# Editing a minibinder against an NTF2 family protein

The target was a nuclear transport factor 2 (NTF2) family protein from Micromonosporaceae, and the sequence shown may be a single domain of it.

Target sequence: MTSDVGAQADKAYGLYLGGLRDGQWQGFHEVLADEVDLVWPYPPSAGHYTGADGRQKLMVFLDQFGDEGNRIVESEVLLRVIDGDRVIFEDHGKGTLFRRPYEGRHCIIFVMSDGRVAGFHEYTARVA

Starting binder, 70 residues: SDEEYFALNIAATFLLKQGTPAQKRALKRLIRRRFPEDSPDGRVTPSTLTDVAEKHLDALARVVAEAARQ

The binding site combined the target's hydrophobic L97 and F98, the neighbouring arginines R99 and R100, a loop around P44, and a stretch from V60 to E68. The starting binder approached it with helices 1 and 3.

Nothing here was measured in an experiment, so all structures and binding effects are computational predictions. Each variant was made from the best design so far, called the parent, and compared with it. All edits were in the binder.

## 1. Variant I10V

I10, in helix 1, lay against the target's F98. The binder was altered by I10V, and its predicted grip on the target tightened. This variant became the parent.

V10 kept F98 and also touched the target's P44. Binder F6 reached target R126, while binder T13 lost its hydrogen bond to target E68. Valine, one carbon smaller, may have let the helix settle differently while keeping the contact hydrophobic.

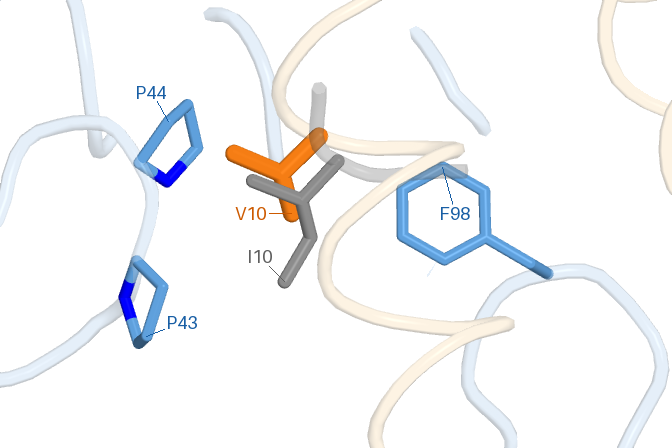
I10V beside target P43, P44 and F98, with the old side chain in gray, the new one in orange and target residues in blue. The close-ups each come from a single predicted structure, whose polar contacts are dashed; the text goes by what most predictions agree on, which may be fewer bonds.

## 2. Variant Y5D, A7M, E54W

In helix 1, Y5 hydrogen-bonded to the backbone of target F98 and rested against F98 and R100, while A7 touched target P43. In helix 3, E54 formed a salt bridge with target R99. Relative to the parent, the variant with Y5D, A7M and E54W was predicted to bind far worse, and was dropped.

No reliable bound arrangement emerged. Removing an aromatic ring, removing a charge pair and crowding a small position could each have contributed.

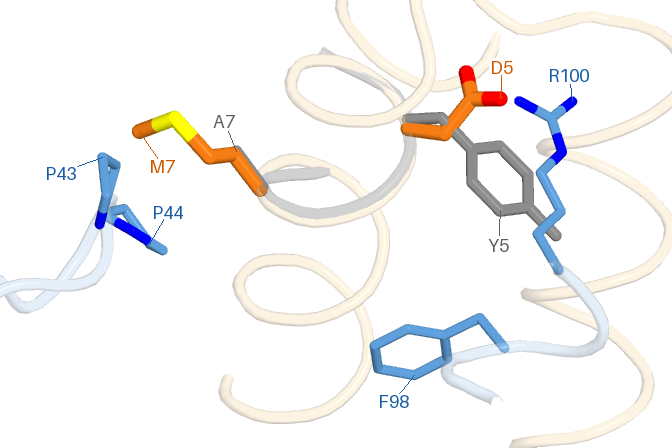
Y5D and A7M, laid onto the earlier design's pose, with target P43, P44, F98 and R100.

## 3. Variant Y5H, Q18R

Y5H replaced the tyrosine that met target F98 and R100, and Q18R replaced a helix 1 glutamine touching target V60. On this prediction, the pair would make binding much weaker, so the parent stayed.

R18 still touched V60, but H5 kept only R100, and several nearby contacts shifted. Histidine is aromatic but shorter than tyrosine, and probably could not reach the F98 backbone. A cost from Q18R could not be excluded.

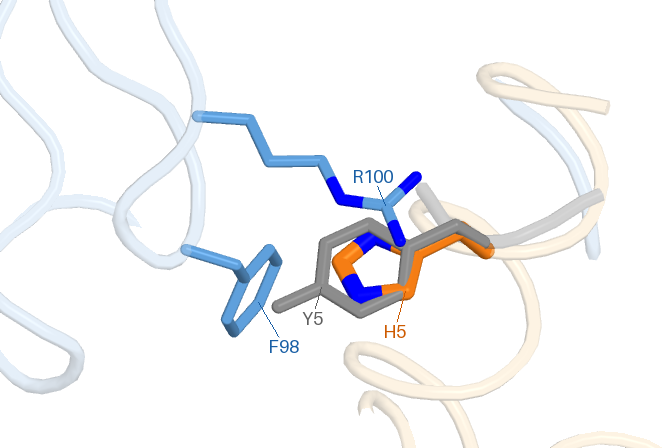
Y5H with target F98 and R100.

## 4. Variant F6L

F6, in helix 1, lay against target L97, R100 and R126. Changing it by F6L loosened the modelled grip, and the edit was not kept.

L6 touched L97 and F98 but neither arginine. Leucine preserved the hydrophobic character, so the loss probably reflected the missing ring, whose flat face can lie along an arginine side chain.

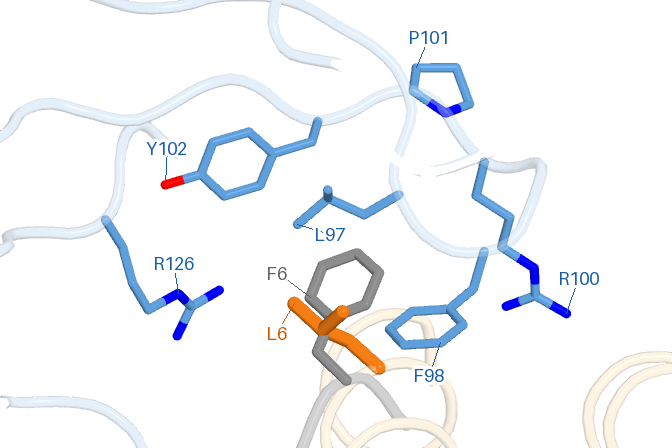
F6L with target L97, F98, R100, P101, Y102 and R126.

## 5. Variant Y5L, K17A

Y5L removed the tyrosine at target F98 and R100, and K17A removed a helix 1 lysine paired with target D67. Compared with the parent, this variant was expected to bind far worse, and it was set aside.

The model could not place the binder with confidence. Leucine has no hydroxyl and alanine no charge, so either edit may have cost an important polar contact.

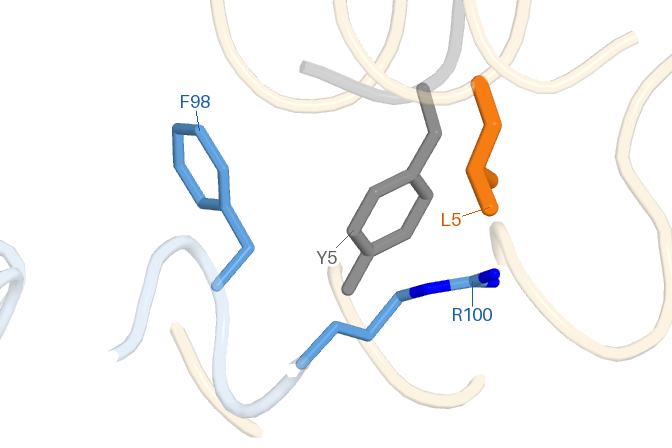
Y5L with target F98 and R100.

## 6. Variant T13K

T13, in helix 1, touched target E68. The prediction was that T13K would make binding weaker, and the parent was retained.

K13 lay against target E68 and F98 without forming a salt bridge. Binder F6 lost target R126, and binder T50 lost target F98. In this setting, the long lysine seemed to disturb the packing without finding a charge partner in return.

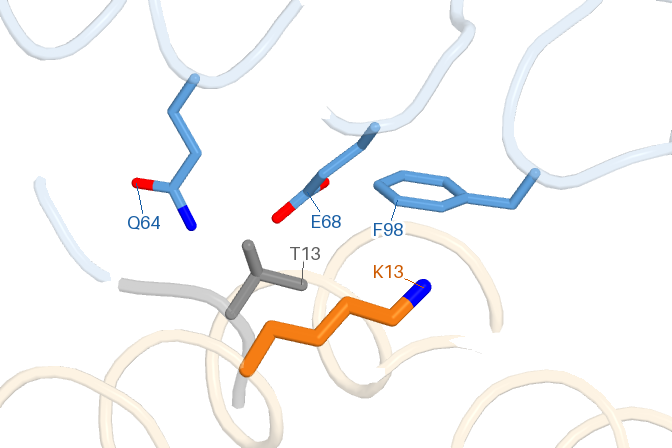
T13K with target Q64, E68 and F98.

## 7. Variant N9L, D51V, E54G

N9, in helix 1, touched target F98, while D51 and E54 in helix 3 both paired with target R99. The binder was altered by N9L, D51V and E54G, and its computed grip loosened greatly. None was carried forward.

No dependable pose was found. Stripping the acids that faced R99 was a plausible cause, although glycine can also destabilize a helix, and the effect of N9L remained unknown.

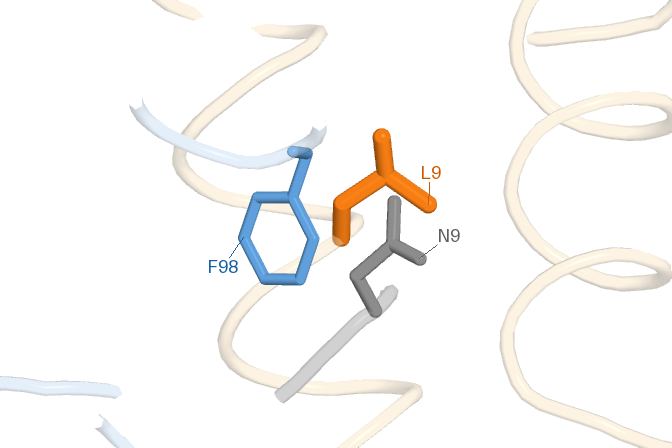
N9L with target F98.

## 8. Variant V10F, Q18N

V10 touched target P44 and F98, and Q18 touched target V60. Relative to the parent, V10F with Q18N was predicted to bind better, and this variant took over as parent.

F10 spread across target Q64, L97 and F98, and its backbone hydrogen-bonded to Q64. N18 only grazed V60, and binder F6 exchanged target R126 for Y102. The ring's broader reach was the likelier source of the gain, though the edits were not separated. Valine's earlier success had evidently not meant that position 10 must be small.

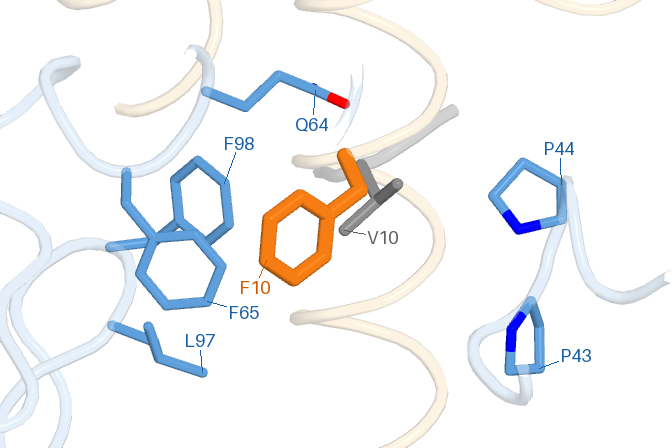
V10F with target P43, P44, Q64, F65, L97 and F98.

## 9. Variant T13K, D38A, T50I

T13 now only brushed target Q64, D67 and F98. D38, in a binder loop, had no lasting target contact, and T50, in helix 3, lay against target F98 and R99. On this prediction, T13K, D38A and T50I together would make binding stronger. All three entered the new parent.

K13 formed a salt bridge with target D67, lay along Q64 and hydrogen-bonded to its backbone. I50 offered F98 and R99 a more hydrophobic surface, and A38 stayed clear of the target. Binder K17 gained a salt bridge with target D63, while the hydrogen bonds from binder F10 to Q64 and binder S47 to R99 disappeared.

T13K alone had been unfavourable in variant 6. The changed background may have let the lysine reach D67, or its companion edits may have supplied the gain.

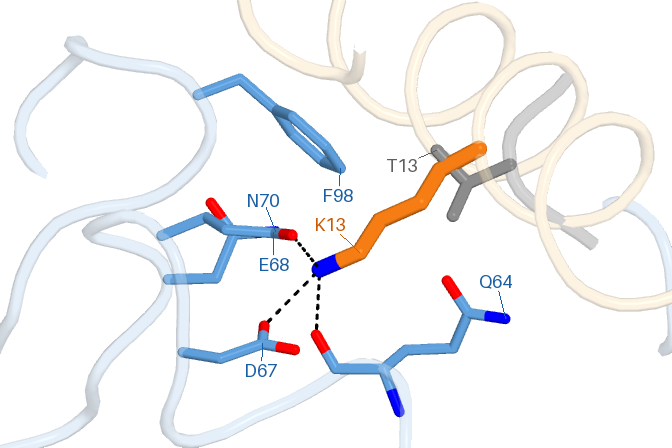
T13K with target Q64, D67, E68, N70 and F98.

## 10. Variant F10I, K13T, I50T

F10 touched target Q64, F65, L97 and F98, K13 engaged Q64 and D67, and I50 met F98 and R99. F10I, K13T and I50T restored the starting residues there. The predicted grip became much looser, and the parent stood.

I10 reached only F98, T13 returned to target E68, and binder K17 lost target D63. T50 kept the same partners as I50. Lost coverage from D63 to D67 probably mattered, but the cost could not be divided among the edits.

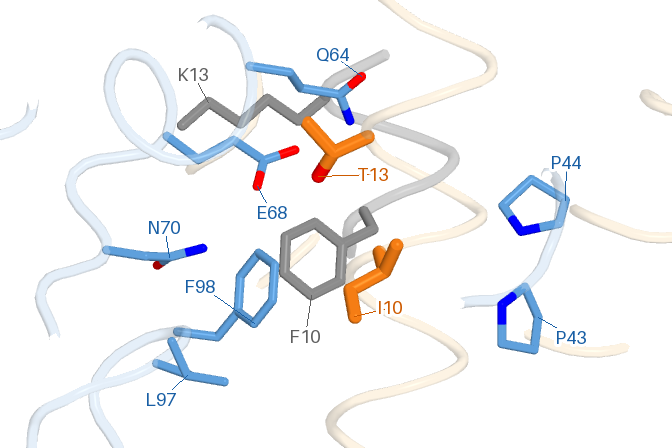
F10I and K13T with target P43, P44, Q64, E68, N70, L97 and F98.

## 11. Variant S1Q

S1, at the binder's N-terminus, made only glancing contact with target R100. Compared with the parent, S1Q was predicted to bind about the same, and it was not adopted.

Q1 made no steady contact, and binder S47 regained its hydrogen bond to target R99. The terminus was probably too peripheral for this swap to matter.

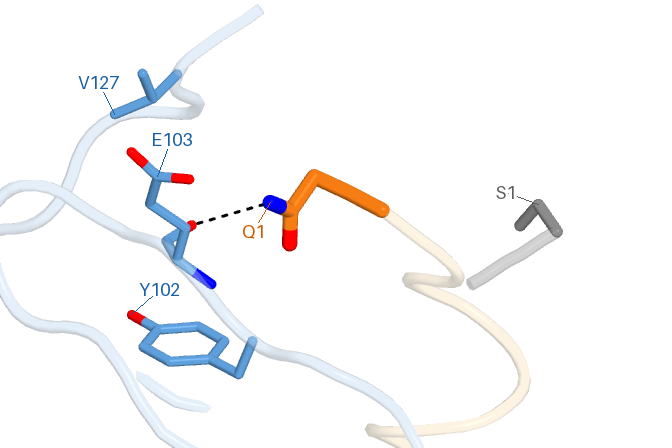
S1Q, with the old binder laid onto the new pose, near target Y102, E103 and V127.

## 12. Variant A11F, P46K, I50M

A11, in helix 1, touched target P44. In helix 3, P46 had no persistent contact and I50 lay against target F98 and R99. By the model, A11F, P46K and I50M would make binding far weaker, so they were discarded.

F11 and M50 kept their predecessors' partners, and K46 even added a salt bridge with target D67. The contacts did not explain this loss.

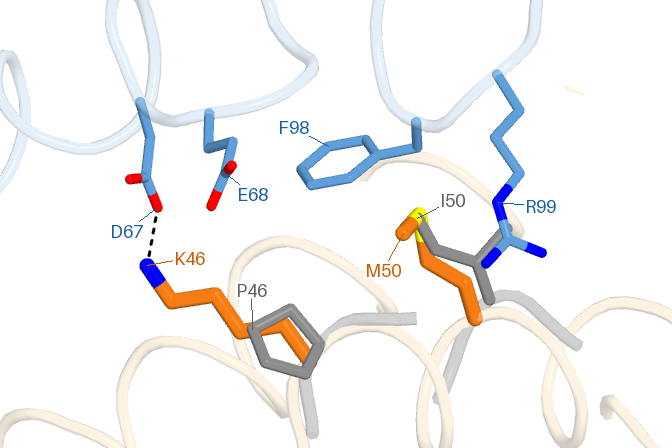
I50M and P46K with target D67, E68, F98 and R99.

## 13. Variant I50K

I50 rested on target F98 and R99. The binder was altered by I50K alone, and its expected grip loosened sharply. The parent kept its isoleucine.

The binder's placement became uncertain. Lysine would bring a positive charge next to R99 and a hydrophobic ring, which probably suited neither.

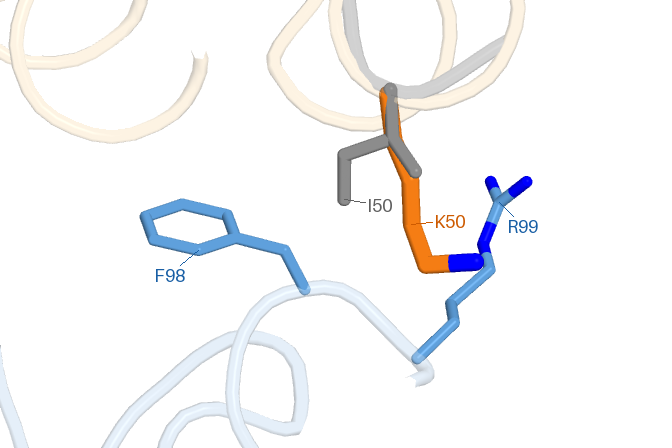
I50K, laid onto the earlier design's pose, with target F98 and R99.

## 14. Variant Y5E

Y5 still held the backbone of target F98 and lay against F98 and R100. Relative to the parent, Y5E was expected to bind far worse, and it was not retained.

E5 formed a salt bridge with R100 but lost F98. Binder F10 also lost target L97, and the salt bridges from binder E3 to target R126 and binder E54 to target R99 vanished. This single edit suggested that a matching charge could not replace tyrosine's ring and hydroxyl, consistent with the earlier variants at position 5.

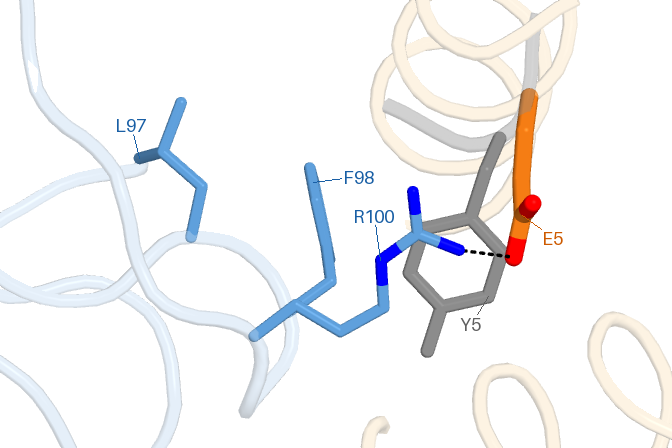
Y5E with target L97, F98 and R100.

## 15. Variant K13G

K13 engaged target Q64 and paired with target D67. On this prediction, K13G would make binding weaker, and the parent was unchanged.

G13 scarcely reached Q64. Binder F10 regained its backbone hydrogen bond to Q64 but stopped packing against Q64 and L97. The lysine therefore seemed useful in this background, although glycine's poor fit to helices may have added to the loss.

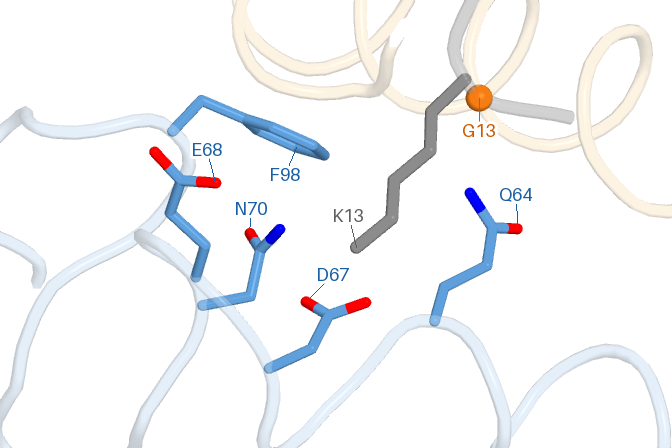
K13G with target Q64, D67, E68, N70 and F98.

## 16. Variant Y5L, N9A, E54A

Y5 and N9 both met target F98, Y5 also touched R100, and E54 paired with R99. The binder was altered by Y5L, N9A and E54A, and its modelled grip loosened greatly. The edits were dropped.

No trustworthy pose resulted. Both helices had lost side chains facing F98 and R99, which probably left the centre of the site poorly held.

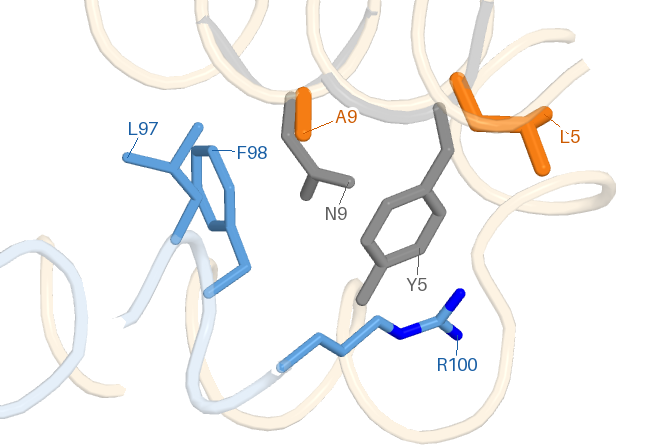
Y5L and N9A with target L97, F98 and R100.

## The resulting design

Variant 9 was the best overall. It differed from the start by I10F, T13K, Q18N, D38A and T50I, and was predicted to bind far better, with a confidently modelled interface.

Final sequence: SDEEYFALNFAAKFLLKNGTPAQKRALKRLIRRRFPEASPDGRVTPSTLIDVAEKHLDALARVVAEAARQ

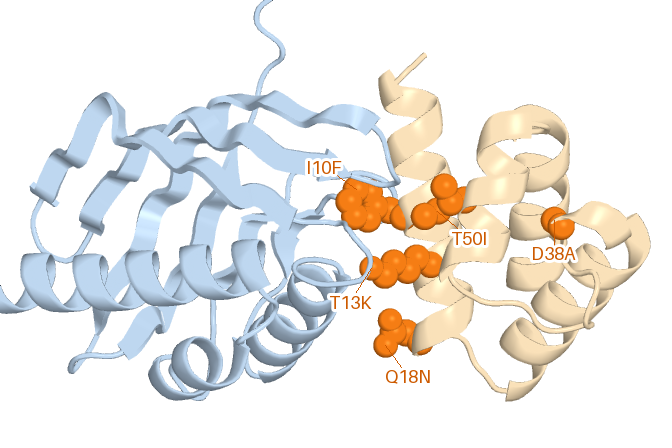
The whole final complex, with the target in pale blue, the binder in pale orange and side chains that differ from the start as orange spheres.

## What this target wants from a binder

The predictions favoured a binder that surrounded target F98, using Y5, N9, F10 and I50. Position 5 called for tyrosine, which combined ring packing with a hydrogen bond to the target backbone; every variant that replaced it was predicted to bind far worse. Position 6 preferred phenylalanine to leucine beside target L97 and R100. At position 10, the best design used an aromatic ring spanning target Q64, F65, L97 and F98. Position 50 suited an uncharged residue such as isoleucine.

Around this core, the favoured design matched the target's charges. Binder D2 and E3 faced target R100 and R126, and binder D51 and E54 faced R99, though none of these acids was tested alone. Binder K13 and K17 met target D67 and D63, with K13 appearing helpful only in the later background, where it reached D67.

The predictions argued against replacing Y5, placing lysine at position 50 and, less directly, removing the acids facing R99. They also cautioned against judging an edit by a new salt bridge alone, since variants could gain one and still be expected to bind far worse.